The target was a bacterial ABM domain-containing protein.

Target sequence: MNMTTLLYAEIRLKADMKDEFLDLVNSPEGFPITKSKPGFISAETAISTDESGQNTFHLWEKWEKMEDFENYMQDPNRNPECEFMQKWGSTMDGPPKMIFPELLDL

Starting nanobody, numbered sequentially along the chain: QVQLVESGGGVVQAGGSLRLSCAASGSNFRPIIMAWYRQAPGNVRRLVAAIIIVNGFANYEDSVRGRFTISRDNAENTVSLQMNSLKPEDTAIYYCNVHYYNEDTPGILDSWGQGTQVTVSS

This is the structural model for those sequences.
Amino acid sequence: MNMTTLLYAEIRLKADMKDEFLDLVNSPEGFPITKSKPGFISAETAISTDESGQNTFHLWEKWEKMEDFENYMQDPNRNPECEFMQKWGSTMDGPPKMIFPELLDL
Amino acid sequence: QVQLVESGGGVVQAGGSLRLSCAASGSNFRPIIMAWYRQAPGNVRRLVAAIIIVNGFANYEDSVRGRFTISRDNAENTVSLQMNSLKPEDTAIYYCNVHYYNEDTPGILDSWGQGTQVTVSS
Repeated sequence: MNMTTLLYAEIRLKADMKDEFLDLVNSPEGFPITKSKPGFISAETAISTDESGQNTFHLWEKWEKMEDFENYMQDPNRNPECEFMQKWGSTMDGPPKMIFPELLDL
Repeated sequence: QVQLVESGGGVVQAGGSLRLSCAASGSNFRPIIMAWYRQAPGNVRRLVAAIIIVNGFANYEDSVRGRFTISRDNAENTVSLQMNSLKPEDTAIYYCNVHYYNEDTPGILDSWGQGTQVTVSS
């Protein structure tokens, strides 16, 4: 059963780490790798800021199927021990919230 | 449906350690993300640690970073939470959560464990 996979990710950012986070996402090891993977369809990204000044990164990502997303996560540049993932993780204020909502055709 | 079995909770003195375990079972399922949440009295359930099953990427709430370690055993569909240097503020009901897909059911589903109590006495 192969259905379009929708991922929503919500990533709180450490104080003063917004620009570093976005630089990493825009680096060759960041979003360009994501967009190059078989099955990638699209992504929408946004930043919100709360009353305390905390930034949160929001990501909606579409993949042709869950297996494509899982294959992407196994890219060597997504190995938890690699420099990119270590740097990127260090900008986050807590674990990313990740959910896979049902894509609706309204 | 996927069922989660949690274990390892209990009462411990401040500075001590506990290891929680969560085993996911079911037929024809693949776990995607497993996580530990906790709920202290009078508070909402909050995400403590999560791990992406396929590659092992893990991250933590800042208050537990360096003290807690989430780990996976993909052969057993099990995640563990090693909790060191426990503090009274770590007292909570700890819940395991899994996001998974089942080849027989469209979409991504999640399941929760029933929770295990962790009490840290000073």

All structures and effects on binding described here were computed, and none was measured.

## Candidate 1: Phe57→Arg and Thr105→Tyr

The binder swaps Phe57→Arg and Thr105→Tyr were made together. In CDR2, Phe57 had rested against target Pro80 and Met85, whereas Thr105 in CDR3 had no stable partner. Predicted affinity fell, and the starting design remained the baseline. Arg57 reached the same two residues and Tyr105 found none, while binder Asn55 lost its packing against target Met73. A charge may have suited this nonpolar patch poorly, although the swaps were not separated.

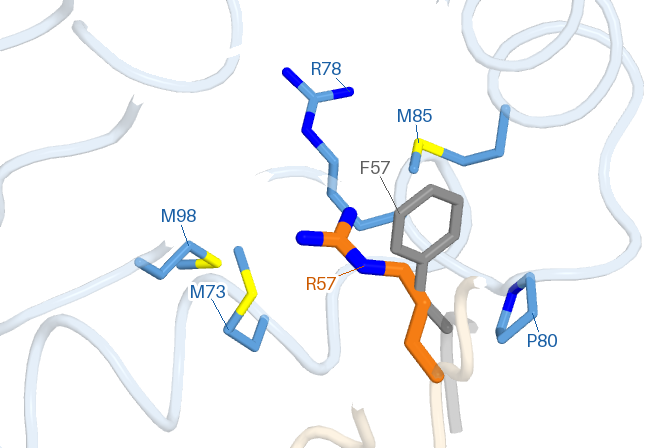
Phe57→Arg, with the old side chain in gray, the new one in orange and target residues, including Pro80 and Met85, in blue. Here and below, any dashes link polar atoms that lie close in one sampled model; the description keeps to bonds found in a majority of the models.

## Candidate 2: Phe57→Trp

Phe57→Trp enlarged the aromatic side chain lying on target Pro80 and Met85. Predicted affinity rose sharply, and this candidate became the baseline. Trp57 kept both contacts and extended to target Met92 and Pro96. Binder Asn59 also gained a hydrogen bond to the backbone of target Gly89, while binder Pro106 left target Met3. The broader indole ring probably covered the hydrophobic methionine and proline surface more completely.

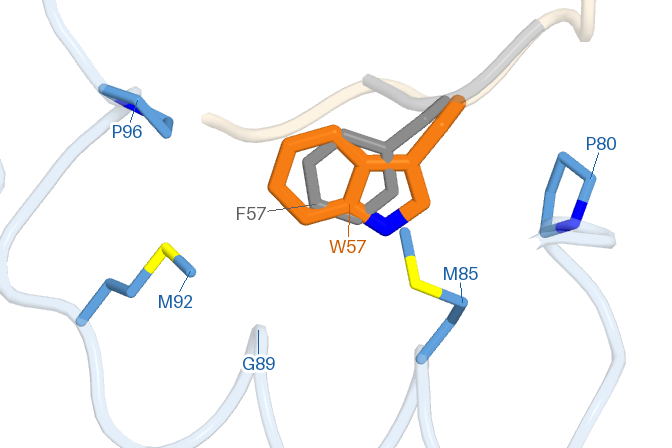
Phe57→Trp among target Pro80, Met85, Met92 and Pro96.

## Candidate 3: Ile33→Leu and His99→Tyr

Ile33→Leu in CDR1 was paired with His99→Tyr in CDR3. Both original residues lay on one target strand, the isoleucine against Met98 and Phe100 and the histidine against Ile99 and Phe100. The candidate ranked level with the baseline and was set aside. Tyr99 preserved the histidine's contacts, but Leu33 only grazed target Met98, and the hydrogen bond to target Gly89 disappeared. These losses were apparently minor or offset.

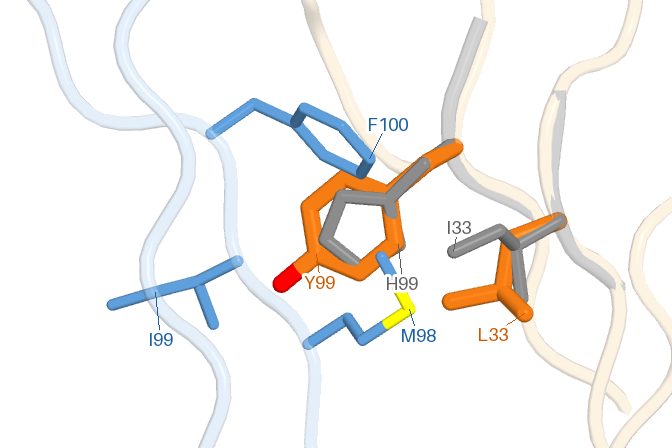
Ile33→Leu and His99→Tyr beside target Met98, Ile99 and Phe100.

## Candidate 4: His99→Tyr

His99→Tyr was next made alone, replacing the ring that touched target Ile99 and Phe100. Predicted affinity was essentially unchanged, so the baseline stood. Tyrosine met the same partners, suggesting that either ring could cover this part of the strand. A new hydrogen bond from binder Arg65 to the backbone of target Met92 brought no evident benefit.

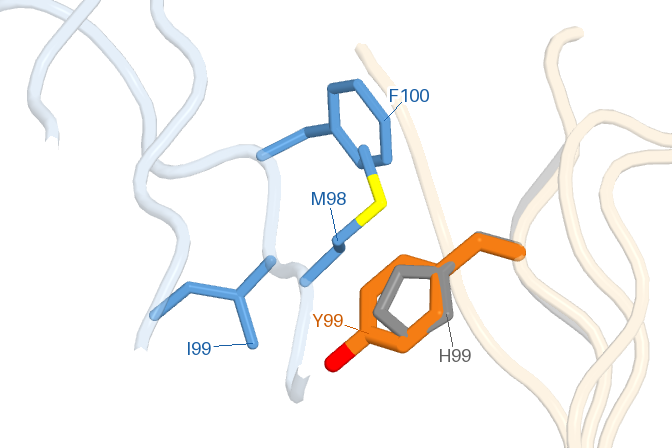
His99→Tyr with target Met98, Ile99 and Phe100.

## Candidate 5: His99→Tyr and Pro106→Glu

Here His99→Tyr, at the contact with target Ile99 and Phe100, was combined with Pro106→Glu, at a CDR3 position that had no persistent partner in the baseline. The pair was computed to be favorable, and both swaps were carried forward. Tyr99 retained the strand contacts, Glu106 brushed target Met1 and Met3, and binder Ile32 gained target Glu70. Because the tyrosine alone had been neutral, the gain pointed to position 106, at least alongside Tyr99. Glutamate formed no salt bridge, so release of proline's backbone constraint may have mattered more than charge.

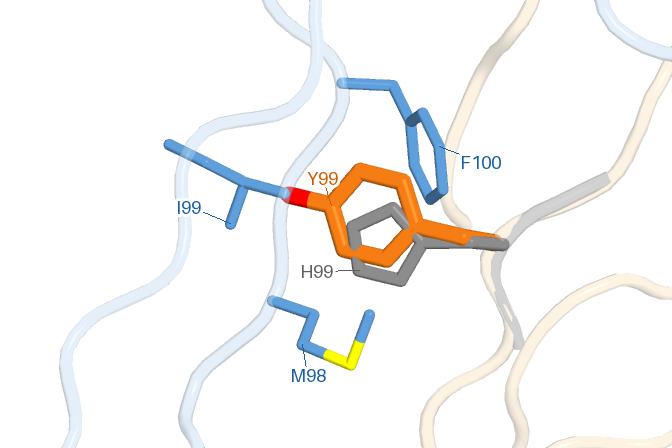
His99→Tyr, one of the two swaps, near target Met98, Ile99 and Phe100.

## Candidate 6: Ile33→Glu and Asn59→Val

Ile33→Glu altered the contact with target Met98 and Phe100, while Asn59→Val replaced a CDR2 residue that touched target Pro95 and hydrogen-bonded to target Gly89. This candidate came out behind in the prediction and was dropped. Glu33 held only Met98, and Val59 lay on target Pro95 and Pro96 without the hydrogen bond. Binder Trp57 exchanged target Met92 for Trp88. Placing a carboxylate against nonpolar side chains was a plausible cost, but either swap could have been responsible.

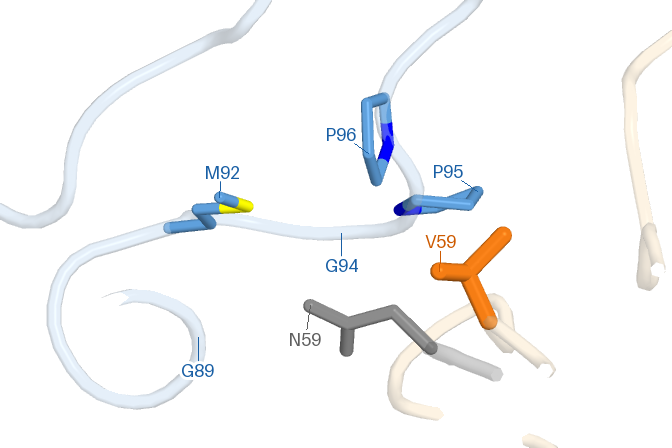
Asn59→Val near target Gly89, Pro95 and Pro96.

## Candidate 7: Ile32→Lys and Asn55→Tyr

Ile32→Lys changed a CDR1 residue nestled against target Met66, Glu70 and Phe100. Its companion, Asn55→Tyr, removed a CDR2 amide that lay on target Met73, at a position hydrogen-bonded to the target backbone at Met73 and Arg78. The candidate ranked far lower and was discarded. Its placement on the target was too uncertain for new contacts to be assigned. Lysine may have brought charge into a largely hydrophobic contact, or tyrosine may have been too bulky to preserve the hydrogen bonds.

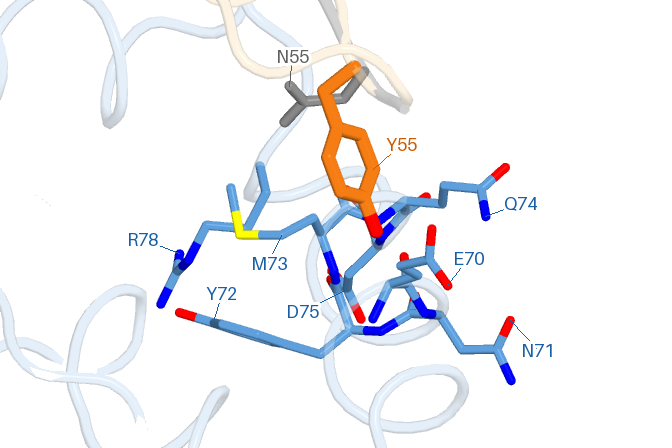
Asn55→Tyr, superimposed on the baseline pose, with target Met73, Gln74 and Arg78.

## Candidate 8: Arg30→Gln

Arg30→Gln neutralized a CDR1 residue that formed salt bridges with Glu67 and Glu70 on a target helix and also leaned on Glu70. The swap was expected to reduce affinity, and arginine was retained. Gln30 made no lasting contact, and packing against target Glu70 passed from binder Ile32 to Val54. The shorter, uncharged amide presumably could not replace arginine's attraction to the two carboxylates.

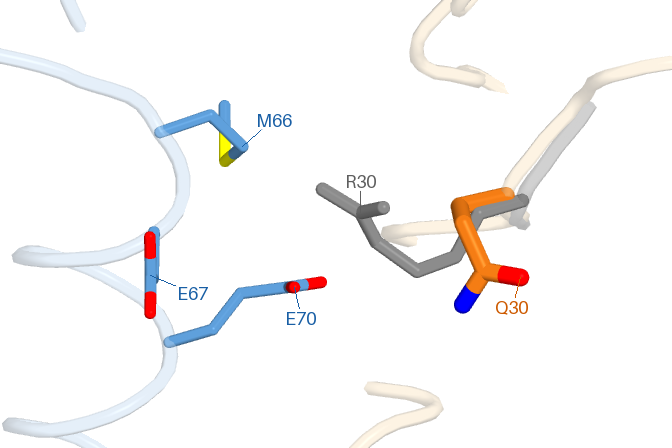
Arg30→Gln opposite target Met66, Glu67 and Glu70.

## Candidate 9: Ile32→Val

Ile32→Val trimmed one carbon from the side chain touching target Met66, Glu70 and Phe100. The computed effect was neutral, and the swap was not adopted. Val32 kept Met66 and Phe100, while binder Val54 took up the contact with Glu70. A smaller branched side chain therefore seemed sufficient for the hydrophobic part of this site.

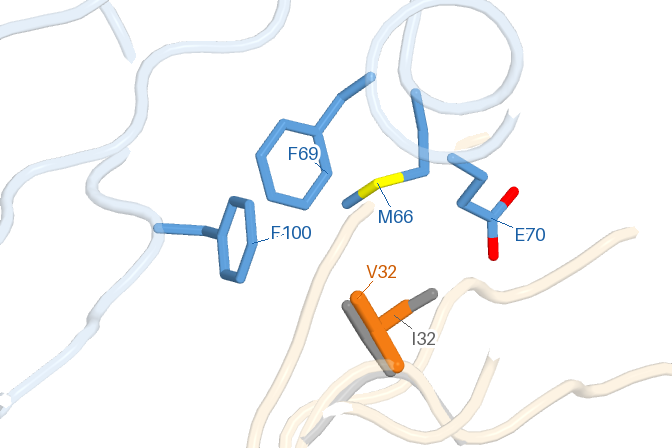
Ile32→Val among target Met66, Phe69, Glu70 and Phe100.

## Candidate 10: Ala50→Ser and Tyr99→Leu

Ala50→Ser added a hydroxyl to a CDR2 residue at the edge of target Pro95, and Tyr99→Leu removed the ring covering target Ile99 and Phe100. Predicted affinity held steady, leaving the baseline in place. Ser50 remained marginal and Leu99 touched only Phe100. Elsewhere, losses such as the hydrogen bond to target Gly89 accompanied gains such as binder Trp57 reaching target Trp88, and these shifts may have balanced.

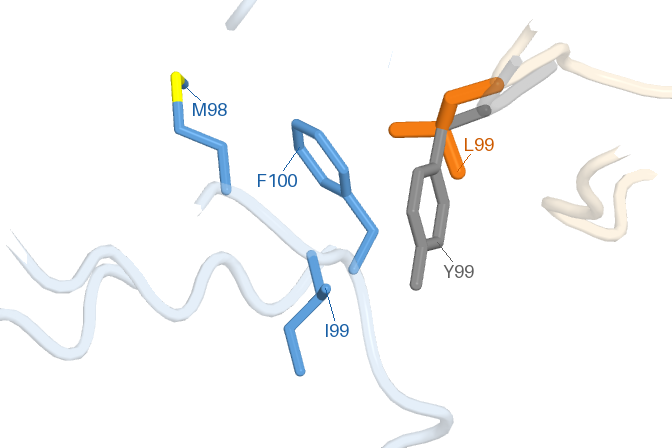
Tyr99→Leu alongside target Met98, Ile99 and Phe100.

## Candidate 11: Tyr101→Leu and Glu106→Gly

Two CDR3 swaps, Tyr101→Leu and Glu106→Gly, replaced a ring resting on target Met66 and a side chain skimming target Met1 and Met3. The candidate came out neither ahead nor behind in the prediction and was not kept. Neither new residue engaged the target consistently, which suggested that both former contacts were dispensable and that position 106 did not require a charge.

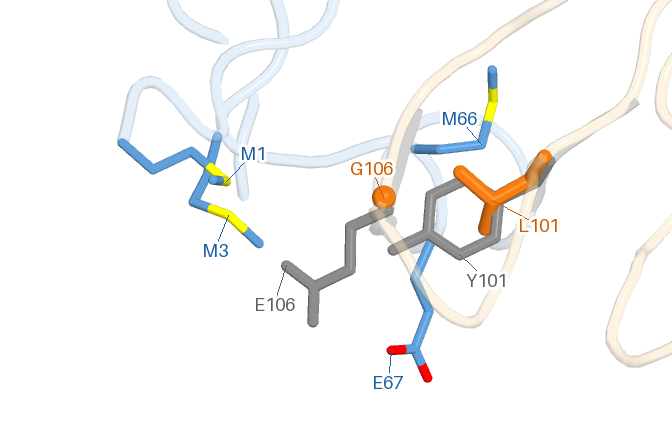
Tyr101→Leu and Glu106→Gly with target Met1, Met3, Met66 and Glu67.

## Candidate 12: Pro31→Leu

Pro31→Leu changed a CDR1 residue that had no regular contact with the target. Predicted affinity rose, and Leu31 entered the baseline. The leucine made only glancing contact with target Glu70, too little to explain the result. Removing proline may have let the loop position its neighbors, binder Arg30 and Ile32, with less strain.

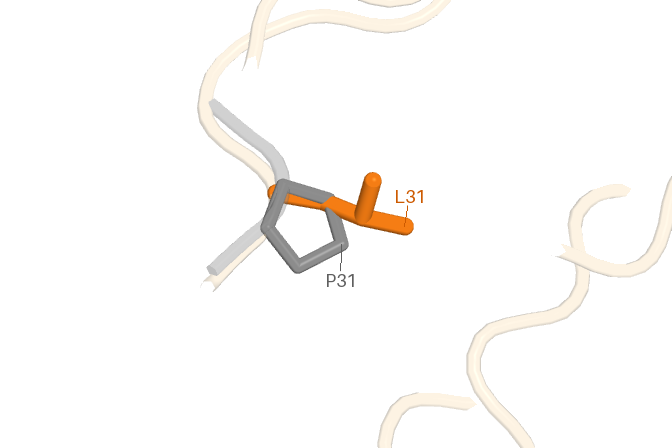
Pro31→Leu, with no target residue near enough to be drawn.

## Candidate 13: Ile108→Ala

Ile108→Ala shortened a CDR3 side chain lying against target Met66 and Phe100. The ranking scarcely moved, and isoleucine stayed. Ala108 still reached Phe100 but lost Met66. That loss may have been tolerated because binder Ile32 and Tyr101 also covered the methionine.

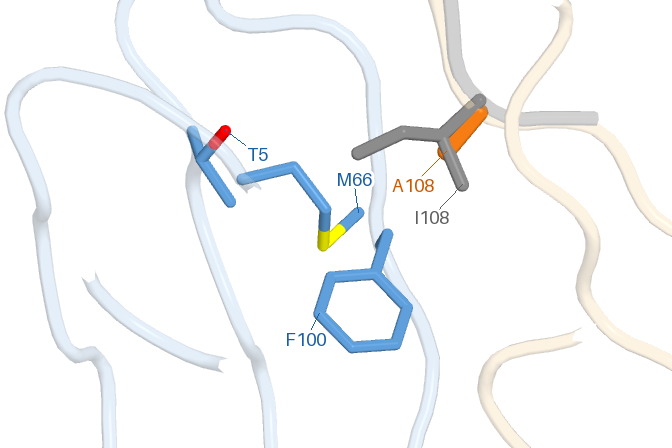
Ile108→Ala near target Thr5, Met66 and Phe100.

## Candidate 14: Thr105→Pro

Thr105→Pro introduced a constrained residue at a CDR3 position lacking a stable target partner. No appreciable change in affinity was predicted, and the baseline was retained. Pro105 likewise made no sustained contact, so this part of the loop appeared to accept the restriction without benefiting from it.

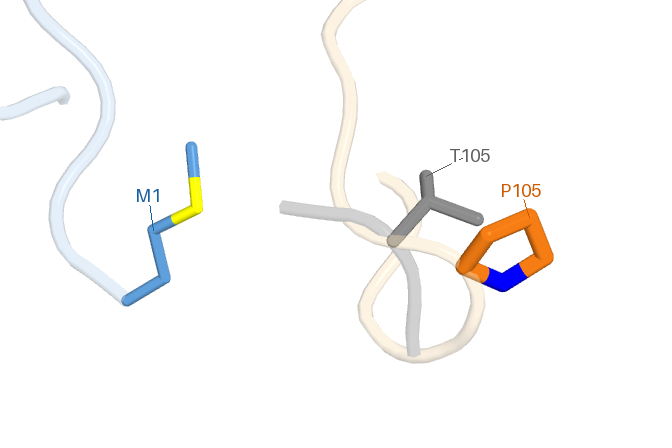
Thr105→Pro with target Met1.

## Candidate 15: Val54→Thr and Tyr99→Phe

Val54→Thr added a hydroxyl where CDR2 met target Glu70 and Gln74, and Tyr99→Phe removed one from the ring on target Ile99 and Phe100. Together they were computed to be neutral, and neither was carried forward. Thr54 kept its partners, added target Met73 and formed a backbone hydrogen bond with Gln74. Phe99 preserved the ring contacts, implying that the tyrosine hydroxyl contributed little.

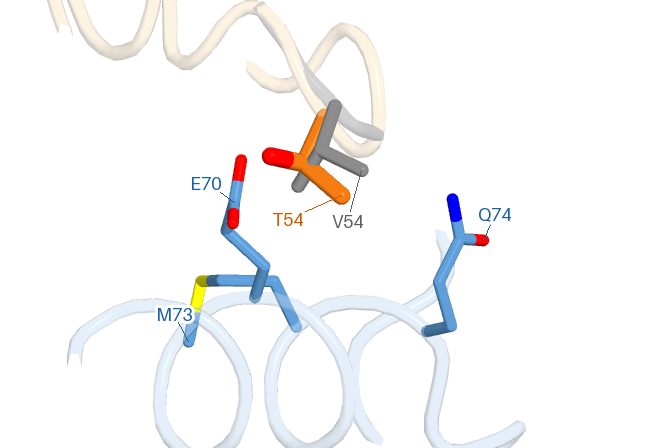
Val54→Thr beside target Glu70, Met73 and Gln74.

## Candidate 16: Asn59→His and Tyr101→Asn

Asn59→His replaced the residue that hydrogen-bonded to target Gly89 and touched target Pro95, while Tyr101→Asn removed the ring on target Met66. Predicted affinity fell steeply, and the pair was rejected. His59 lay against target Pro95 and Pro96 without the hydrogen bond, binder Trp57 lost Pro96, and Asn101 hardly reached Met66. Since the hydrogen bond and the tyrosine had each been lost before without penalty, crowding of Trp57 by histidine was a plausible cause, though neither swap was isolated.

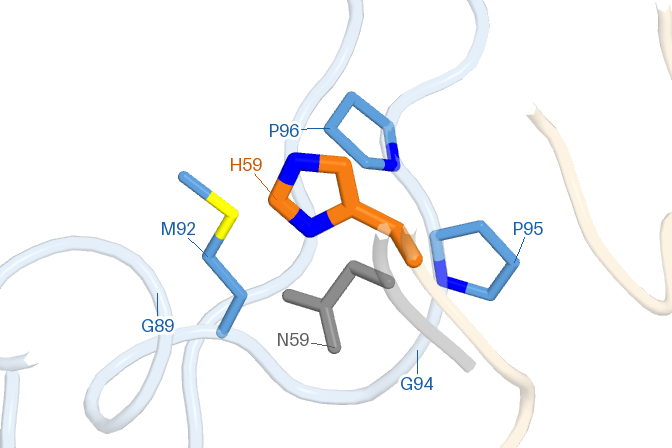
Asn59→His among target Gly89, Met92, Pro95 and Pro96.

## Candidate 17: Trp57→Arg

Trp57→Arg exchanged the indole, which by then spanned target Pro80, Met85, Trp88, Met92 and Pro96, for a flexible, charged side chain. The swap was computed to be strongly unfavorable, and tryptophan was kept. Arg57 held only Pro80 and Met85, and binder Asn59 lost its hydrogen bond to target Gly89. This single swap supported the inference that the patch favored a broad, largely nonpolar ring.

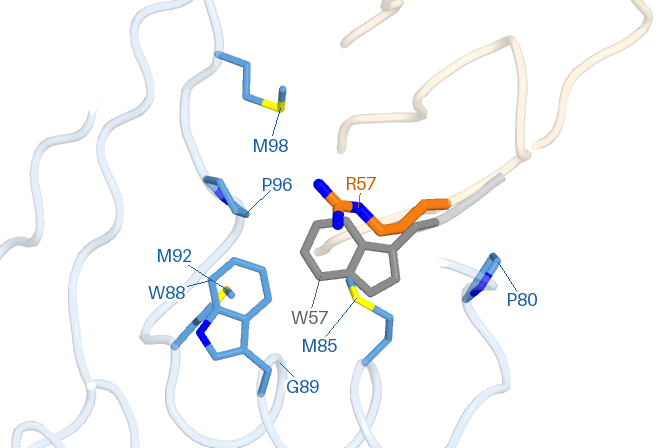
Trp57→Arg with target Pro80, Met85, Trp88, Met92 and Pro96.

## Candidate 18: Val54→Ala and Glu106→Leu

Val54→Ala reduced the side chain on target Glu70 and Gln74, and Glu106→Leu replaced a residue then resting on target Met3. The candidate ranked alongside the baseline and did not replace it. Ala54 kept Glu70 and made a backbone hydrogen bond with Gln74, while Leu106 lightly touched target Met1, Asn2 and Met3. Neither position seemed to depend on its particular side chain.

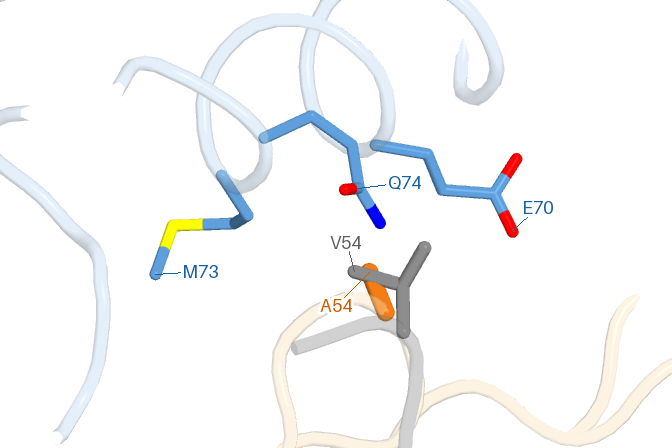
Val54→Ala next to target Glu70, Met73 and Gln74.

## What the predictions favored

The best design was candidate 12, which carried Pro31→Leu, Phe57→Trp, His99→Tyr and Pro106→Glu. It ranked far higher than the starting nanobody, and its interface was modelled with confidence.

Final sequence: QVQLVESGGGVVQAGGSLRLSCAASGSNFRLIIMAWYRQAPGNVRRLVAAIIIVNGWANYEDSVRGRFTISRDNAENTVSLQMNSLKPEDTAIYYCNVYYYNEDTEGILDSWGQGTQVTVSS

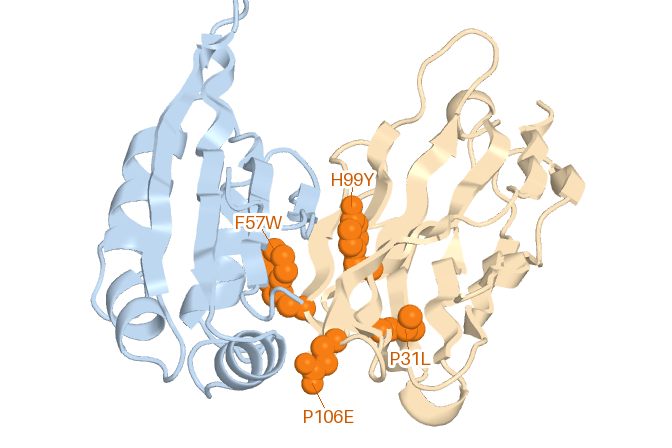
The whole final complex, with the target in pale blue, the binder in pale orange and the side chains that differ from the start as orange spheres.

The predictions most clearly favored tryptophan at binder position 57, spread over the target's methionine- and proline-rich patch, and arginine at position 30, facing target Glu67 and Glu70. Replacing the binder prolines at 31 and 106 was also favorable, the latter alongside Tyr99, perhaps through loop conformation. Paired swaps gave weaker support for keeping nonpolar residues at binder positions 32 and 33, around target Met66, Met98 and Phe100, and compact asparagines at 55 and 59, beside the target backbone.

Binder positions 54, 99, 105 and 108 tolerated alternatives with little predicted effect. The changes to avoid were arginine at 57 and loss of the positive charge at 30 and, less certainly, charge at 32 or 33 and bulkier or branched replacements for the two asparagines.